# Substitutions in a nanobody against a YfgM family protein

Target, a YfgM family protein from Kingella kingae: MFDSDITRRSGGGVSLGTENQKAAFFQAQAAQNLANVLLQQKKFDDALAVLNTPVEESFAPVMNEIKGDVLAAQGKTKEAADAYKLALDKLPENSPSRELVQLKAGQL

Starting nanobody (VHH), numbered sequentially along the chain: QLQLVESGGGLVQAGGSLRLSCTASGSTVAMGWFRQGPGKEREFVAYIELLKGSIYYADSVKGRFTISRDNAKNTLYLQMNSLKSEDTAVYYCAALYFRGGLRTVWGKGTRVTVSS

Structure prediction before any mutation:
Amino acid sequence: MFDSDITRRSGGGVSLGTENQKAAFFQAQAAQNLANVLLQQKKFDDALAVLNTPVEESFAPVMNEIKGDVLAAQGKTKEAADAYKLALDKLPENSPSRELVQLKAGQL
Amino acid sequence: QLQLVESGGGLVQAGGSLRLSCTASGSTVAMGWFRQGPGKEREFVAYIELLKGSIYYADSVKGRFTISRDNAKNTLYLQMNSLKSEDTAVYYCAALYFRGGLRTVWGKGTRVTVSS
Repeated sequence: MFDSDITRRSGGGVSLGTENQKAAFFQAQAAQNLANVLLQQKKFDDALAVLNTPVEESFAPVMNEIKGDVLAAQGKTKEAADAYKLALDKLPENSPSRELVQLKAGQL
Repeated sequence: QLQLVESGGGLVQAGGSLRLSCTASGSTVAMGWFRQGPGKEREFVAYIELLKGSIYYADSVKGRFTISRDNAKNTLYLQMNSLKSEDTAVYYCAALYFRGGLRTVWGKGTRVTVSS
């Protein structure tokens, strides 16, 4: 879920502005799409560099899933498992994404 | 560093139209428009993600504004129709590009004034 929790606003009563929240959302979305393209091209170091882009907490599960995919493609099984676990830790119990991430982790 | 140059702003009467342009000096992965009206915070207007072609609009401009891109010219457009006084703002182009990571750049802005 995109972060809309008022209690998570930084600056204590100072609005960060809708622009900053929208820009952060678009940055996270672009990072996801670019990382998957770089993974398909087998440019693993570039994919990991994109996945280190700071993102809001609500995007952490998908970013860690893709990081797991990159690490698995490199044959780094233990690191891939750790990344998938981080993704699962932040996903809701009944998220449809949980089943796919669990399957990926089980295939390591 | 990637540079963005906006143009196309000006004075227009309510109900009129303008087309804004933003030319990037190199490749981008996403581009968009934001605006800042008098005494207001900068707000989102429209955005195009270029890898999948996804397009997003603010509710306040949906149906009146159209974002598009000419890939050969590295140029983003914002066609603004049925303009209202509330659309008066400085319009900023923004882009995301890859250079050892994902980076954001902003243009200097182009002023749009909508008169009654």

All structures and effects on binding described here come from computation rather than experiment.

## Trial 1: p.Tyr47Ile and p.Phe98Val

Together, p.Tyr47Ile and p.Phe98Val are predicted to impair binding. In the starting nanobody, Tyr47 lies against target Phe26 and hydrogen-bonds to its backbone, while Phe98 meets target Leu34, Asp46 and Val50. The shorter, branched replacements may not reach these surfaces, but the variant cannot be placed reliably. The starting design remains the parent sequence.

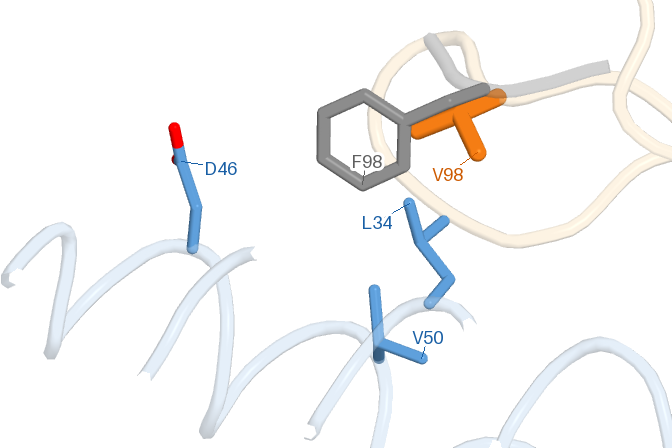
Binder p.Phe98Val by target Leu34, Asp46 and Val50, with the old side chain gray, the new one orange and target residues blue. Here and below, any dashes link polar atoms that lie close in one sampled model; the discussion ignores those that don't recur across predictions.

## Trial 2: p.Lys52Leu

The substitution p.Lys52Leu leaves predicted binding about the same and is not kept. Both side chains rest against target Asn33, which suggests that this contact does not need lysine's charge.

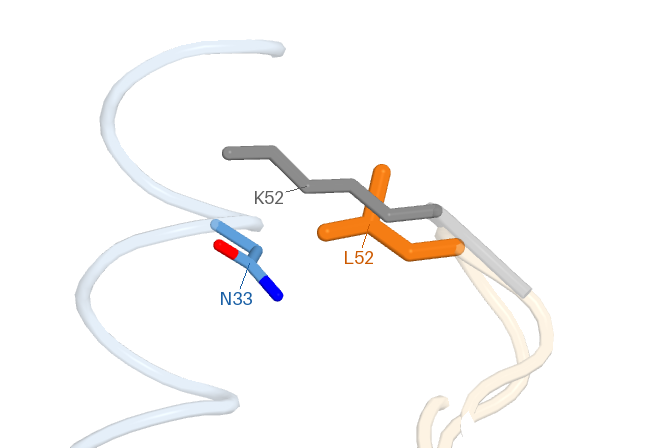
Binder p.Lys52Leu beside target Asn33.

## Trial 3: p.Val29Ile and p.Tyr47Gln

With p.Val29Ile and p.Tyr47Gln, the nanobody underperforms in silico. Binder Val29 only grazes target Ala30, and isoleucine adds bulk there. Glutamine can form hydrogen bonds but lacks the ring that Tyr47 sets against target Phe26. No dependable structure emerges, and either change could be responsible.

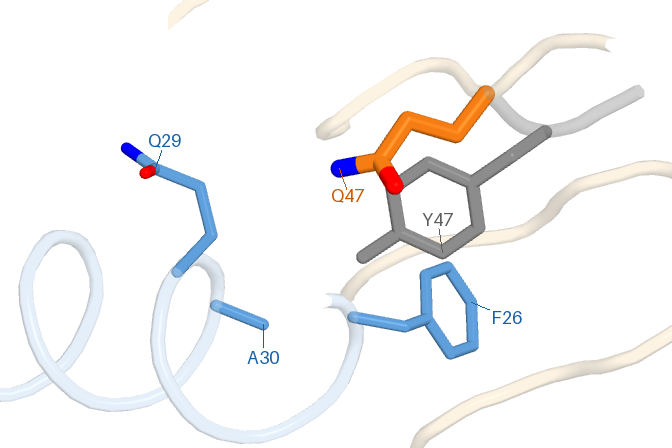
Binder p.Tyr47Gln near target Phe26, Gln29 and Ala30.

## Trial 4: p.Tyr47Leu

On its own, p.Tyr47Leu is expected to hurt binding. Leucine is hydrophobic but offers target Phe26 neither a flat ring nor a hydroxyl. Hydrophobicity alone therefore seems insufficient here, although leucine's own contacts are uncertain.

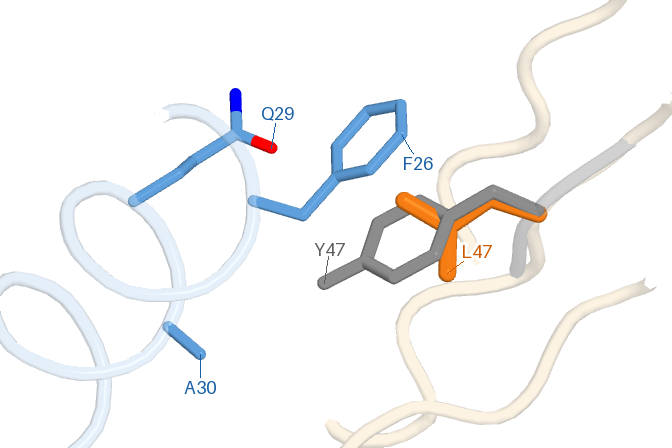
Binder p.Tyr47Leu, overlaid on the earlier pose, with target Phe26, Gln29 and Ala30.

## Trial 5: p.Tyr47Met and p.Phe98Arg

The variant carrying p.Tyr47Met and p.Phe98Arg is predicted to bind worse. Flexible methionine replaces the ring at target Phe26. Arginine could in principle pair with target Asp46, but its charge may suit neighboring Leu34 and Val50 poorly. The model is too uncertain to show either effect.

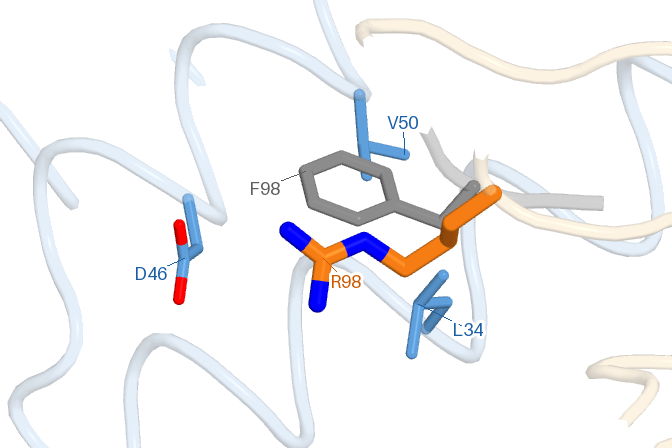
Binder p.Phe98Arg with target Leu34, Asp46 and Val50.

## Trial 6: p.Tyr47Val and p.Tyr56Phe

Combining p.Tyr47Val with p.Tyr56Phe makes little predicted difference, so the parent sequence stays. Both new residues touch target Phe26, but the hydrogen bonds to its backbone and to target Gln29 disappear. The nanobody shifts, bringing its Glu49 against target Phe26 and Ala30, and its Leu102 against target Leu34. This repacking may offset the losses, so Tyr47 appears replaceable in some settings.

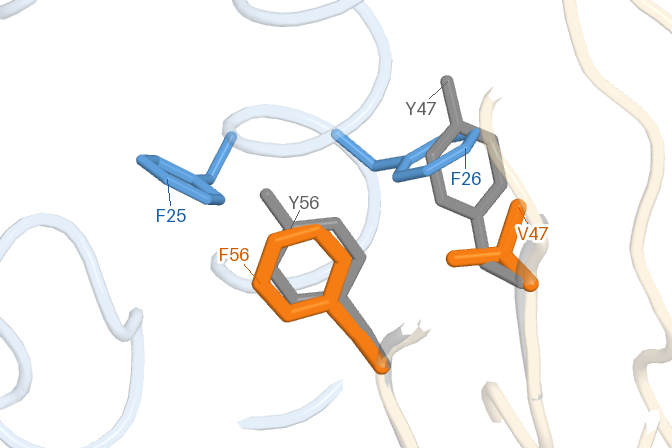
Binder p.Tyr47Val and p.Tyr56Phe beside target Phe25 and Phe26.

## Trial 7: p.Tyr47Val and p.Leu96Phe

Pairing p.Tyr47Val with p.Leu96Phe is predicted to impair binding severely. Binder Leu96 only brushes target Phe26, Gln27 and Ala30, and a rigid ring might crowd that helix. Valine's tolerance in trial 6 casts suspicion on Phe96, but its partner there was different, and this variant has no trustworthy placement.

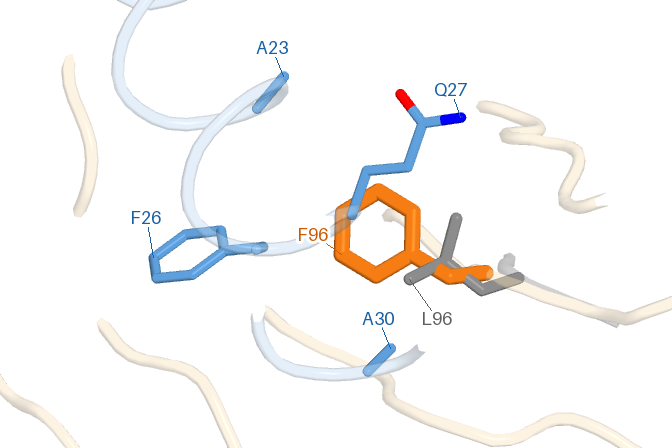
Binder p.Leu96Phe with target Ala23, Phe26, Gln27 and Ala30.

## Trial 8: p.Ala30Gly and p.Arg99Asp

The nanobody with p.Ala30Gly and p.Arg99Asp far outperforms the parent sequence in silico, and both substitutions are carried forward. Neither binder position makes a lasting target contact, before or after. Elsewhere, binder Leu96 settles against target Phe26 and Gln27, while the hydrogen bonds from Tyr47 to target Phe26 and from Glu49 to target Asn33 are lost.

These contacts do not readily explain the gain. Glycine's backbone freedom or the charge reversal might alter how the binding loops sit, but their contributions cannot be separated.

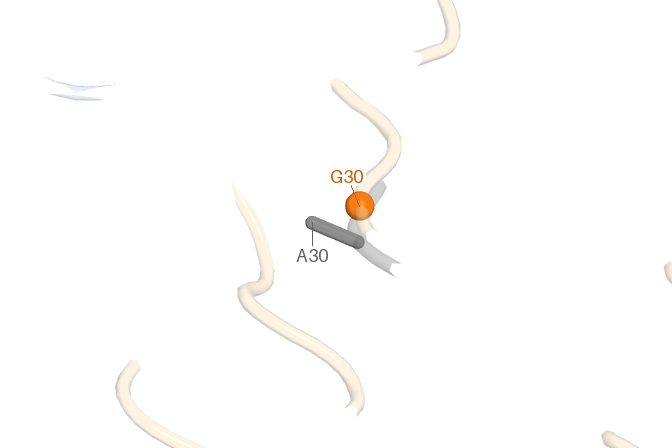
Binder p.Ala30Gly, with no target residue close enough to draw.

## Trial 9: p.Tyr56Arg

Introducing p.Tyr56Arg is expected to hurt binding. Binder Tyr56 lies against target Phe25 and Phe26 and hydrogen-bonds to target Gln29. Arginine keeps only the Phe26 contact as the nanobody moves. A flexible, charged chain probably covers this aromatic patch less well than a ring.

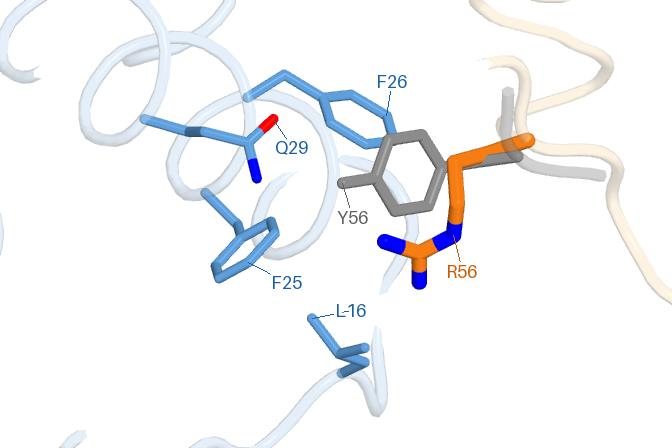
Binder p.Tyr56Arg near target Leu16, Phe25, Phe26 and Gln29.

## Trial 10: p.Phe98His and p.Leu102Tyr

With p.Phe98His and p.Leu102Tyr, the design is predicted to bind much worse. Histidine brings polarity to the position facing target Leu34, Asp46 and Val50. Tyrosine adds bulk and a hydroxyl where Leu102 fits against target Gln27, Ala30, Ala31 and Thr53. Either could disturb largely nonpolar packing, though the new arrangement is unresolved.

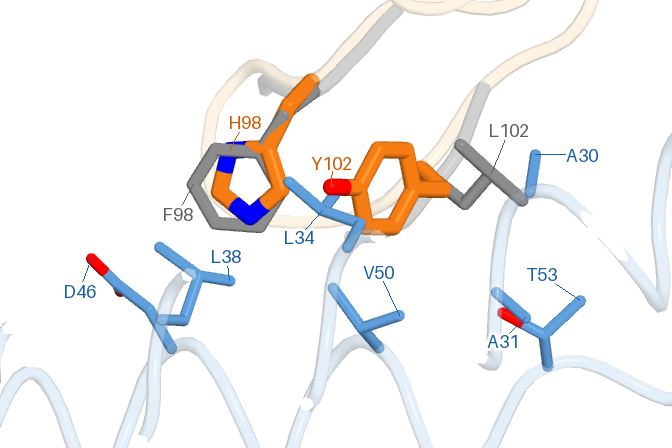
Binder p.Phe98His and p.Leu102Tyr, overlaid on the earlier pose, with target Ala30, Ala31, Leu34, Leu38, Asp46, Val50 and Thr53.

## Trial 11: p.Tyr56Gly

The p.Tyr56Gly variant underperforms in silico. Lacking a side chain, glycine loses target Phe25 and Gln29 and scarcely reaches Phe26. The nanobody repositions, gaining contacts with target Glu19, Ala23 and Ala30 while its Leu96 and Leu102 lose some packing. The gains apparently cannot replace the ring.

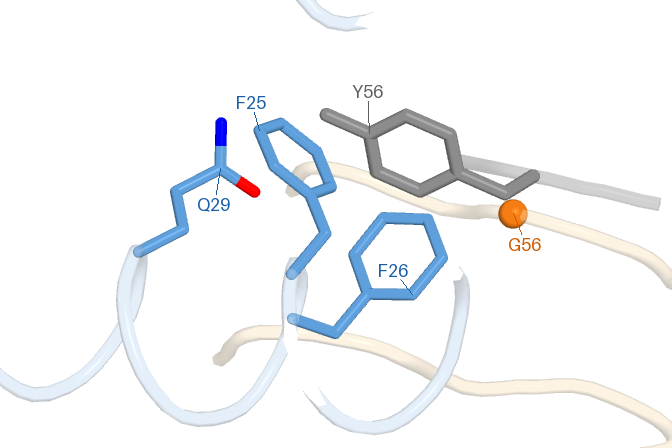
Binder p.Tyr56Gly beside target Phe25, Phe26 and Gln29.

## Trial 12: p.Tyr56Phe and p.Leu102Gln

Jointly, p.Tyr56Phe and p.Leu102Gln are expected to hurt binding greatly. Phenylalanine lacks the hydroxyl that bonds to target Gln29, and glutamine puts a polar amide where leucine covers target Ala30 and Ala31. Since Phe56 is tolerated in trial 6, Gln102 is the likelier cause, but neither a single substitution nor a reliable structure confirms it.

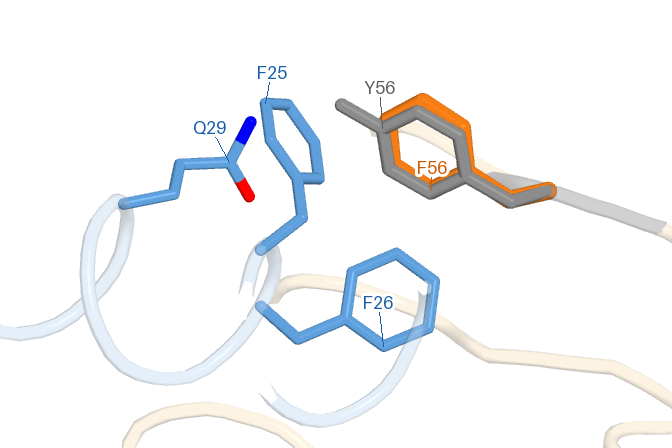
Binder p.Tyr56Phe, overlaid on the earlier pose, with target Phe25, Phe26 and Gln29.

## Trial 13: p.Lys52Leu and p.Arg103Lys

The pair p.Lys52Leu and p.Arg103Lys is predicted to improve binding and joins the parent sequence. Binder Leu52 keeps the contact with target Asn33, while position 103 has no persistent partner. Binder Phe34, Glu49 and Phe98 gain target Met1, Gln29 and Leu38, respectively, and Leu96 leaves target Gln27.

The benefit thus looks indirect. Although p.Lys52Leu alone is neutral in trial 2, the background has since changed, so Lys103 cannot take sole credit.

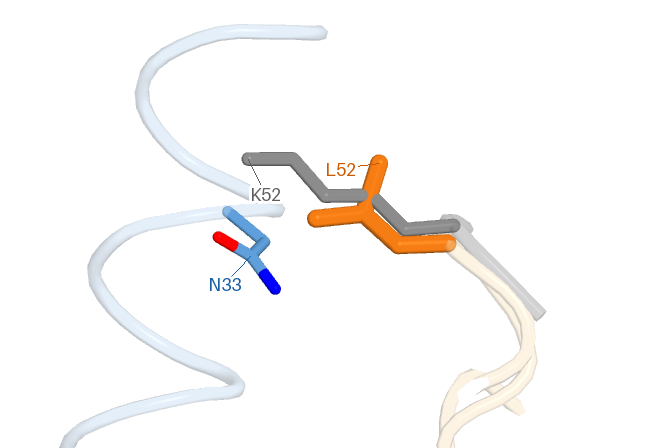
Binder p.Lys52Leu next to target Asn33.

## Trial 14: p.Leu96Phe and p.Leu102Phe

Making both p.Leu96Phe and p.Leu102Phe is predicted to impair binding. Binder position 96 trades target Phe2 for Phe26, Gln27 and Ala30, and position 102 adds target Val50 and Thr53. However, the nanobody shifts and loses the contacts with target Met1, Gln29 and Leu38 gained in trial 13. The larger rings may add local packing at the expense of the overall fit.

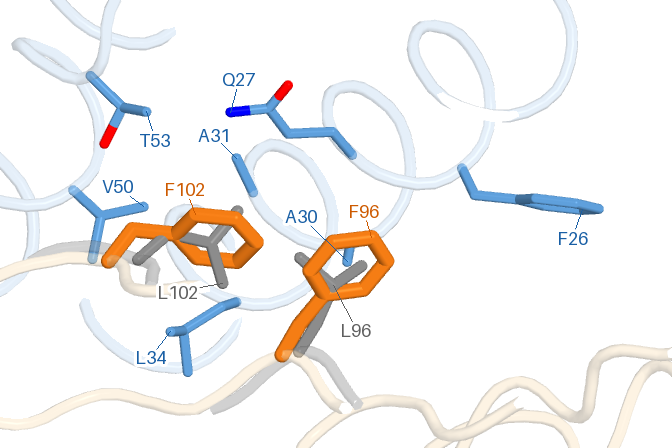
Binder p.Leu96Phe and p.Leu102Phe with target Phe26, Gln27, Ala30, Ala31, Leu34, Val50 and Thr53.

## Trial 15: p.Ser54Thr and p.Leu96Ile

With p.Ser54Thr and p.Leu96Ile, predicted binding is essentially unchanged, and neither is kept. Binder position 54 has no stable contact, while Ile96 meets target Phe26 and Ala30 instead of Phe2. The shifted nanobody gains packing on target Glu19 and Val50 but loses some on Met1, Gln29 and Leu38, plausibly an even exchange.

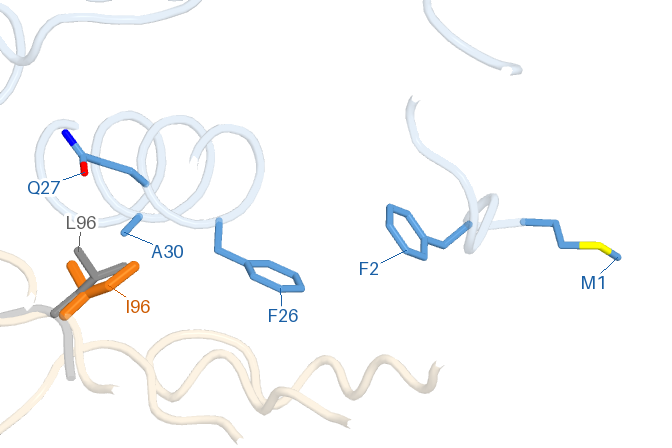
Binder p.Leu96Ile among target Met1, Phe2, Phe26, Gln27 and Ala30.

## Trial 16: p.Tyr56Gly

On the current parent sequence, p.Tyr56Gly underperforms by a wide margin in silico. The position loses its hold on target Phe25, Phe26 and Gln29. As the nanobody moves, its Tyr57 backbone hydrogen-bonds to target Lys22, but the contacts gained in trial 13 vanish. That may explain why the penalty exceeds the one in trial 11.

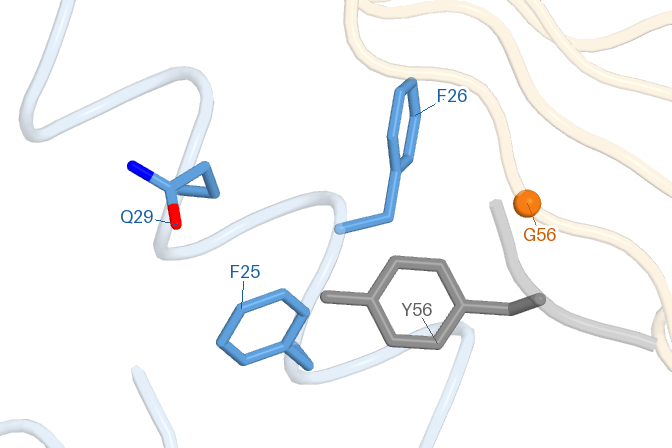
Binder p.Tyr56Gly with target Phe25, Phe26 and Gln29.

## Trial 17: p.Glu49Trp and p.Phe98Ile

A design bearing p.Glu49Trp and p.Phe98Ile is predicted to bind far worse. Tryptophan may be too large where Glu49 meets target Gln29, and isoleucine may not span target Leu34, Leu38, Asp46 and Val50 as Phe98 does. Without a credible model of the complex, both explanations remain open.

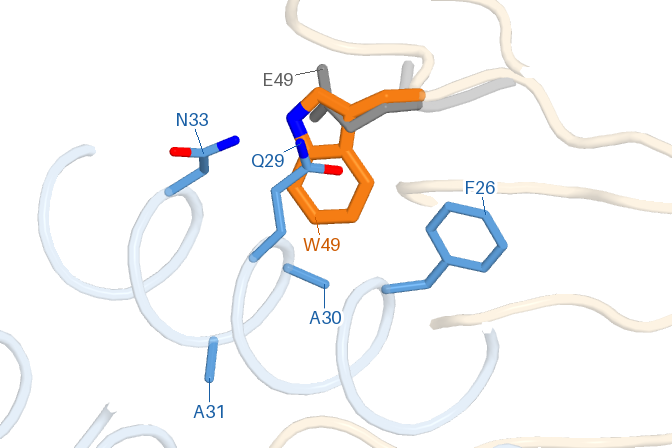
Binder p.Glu49Trp, overlaid on the earlier pose, with target Phe26, Gln29, Ala30, Ala31 and Asn33.

## Trial 18: p.Leu51Val and p.Leu96Lys

The substitutions p.Leu51Val and p.Leu96Lys are expected to hurt binding badly. Valine shortens the side chain reaching target Asn33 and Leu34, and lysine introduces charge where leucine touches target Phe2. Lost packing or a buried charge could be responsible, but the variant's position is uncertain.

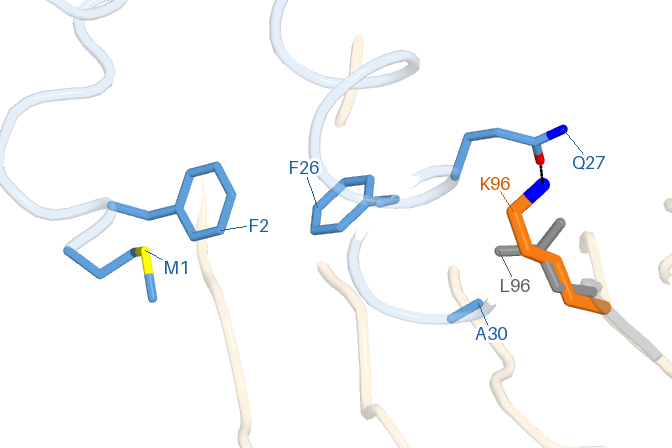
Binder p.Leu96Lys among target Met1, Phe2, Phe26, Gln27 and Ala30.

## Trial 19: p.Thr104Ser

The substitution p.Thr104Ser is expected to help binding and is kept. Threonine touches target Met1, whereas serine touches target Phe2. Removing a methyl group while keeping the hydroxyl may let the target's N-terminal loop settle more comfortably against the nanobody.

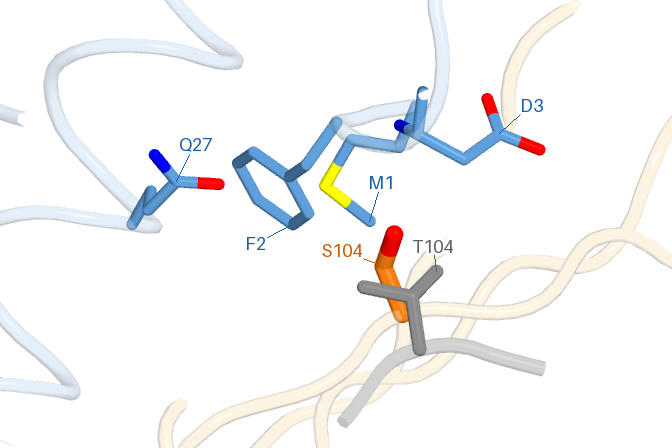
Binder p.Thr104Ser near target Met1, Phe2, Asp3 and Gln27.

## The resulting design

The best design carries p.Ala30Gly, p.Lys52Leu, p.Arg99Asp, p.Arg103Lys and p.Thr104Ser, and is predicted to bind far better than the start, with a confidently modelled interface.

Final sequence: QLQLVESGGGLVQAGGSLRLSCTASGSTVGMGWFRQGPGKEREFVAYIELLLGSIYYADSVKGRFTISRDNAKNTLYLQMNSLKSEDTAVYYCAALYFDGGLKSVWGKGTRVTVSS

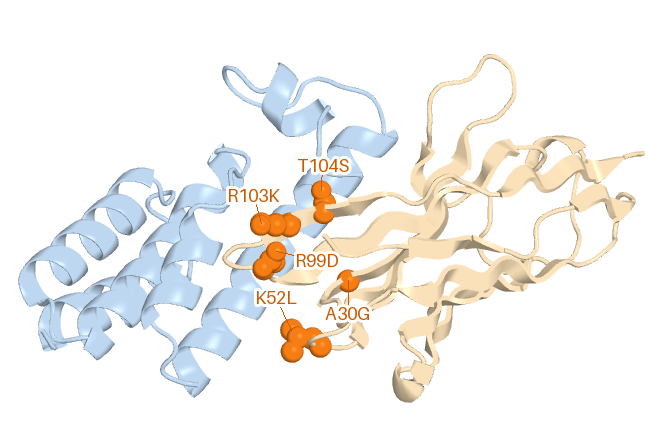
The final complex, with the target pale blue, the binder pale orange and side chains that differ from the start as orange spheres.

## What this target wants from a binder

The predictions favor mostly hydrophobic coverage of the target's helical surface from Phe25 to Leu34. They prefer an aromatic residue at binder position 56, facing target Phe25 and Phe26, where tyrosine also bonds to Gln29. Binder Tyr47 suits target Phe26, although valine is tolerated alongside Phe56.

Binder Phe98 spans target Leu34, Leu38, Asp46 and Val50, and medium aliphatic side chains at binder positions 51, 96 and 102 complete the packing. The evidence for these four comes only from paired substitutions. A small serine at 104 is favored beside target Phe2. The binder pairs Gly30 with Asp99 and Leu52 with Lys103 are also favored, apparently through indirect effects.

The predictions disfavor removing the ring at 56, as well as combinations that replace Phe98, put tryptophan at 49, or put aromatic or polar side chains at 96 or 102.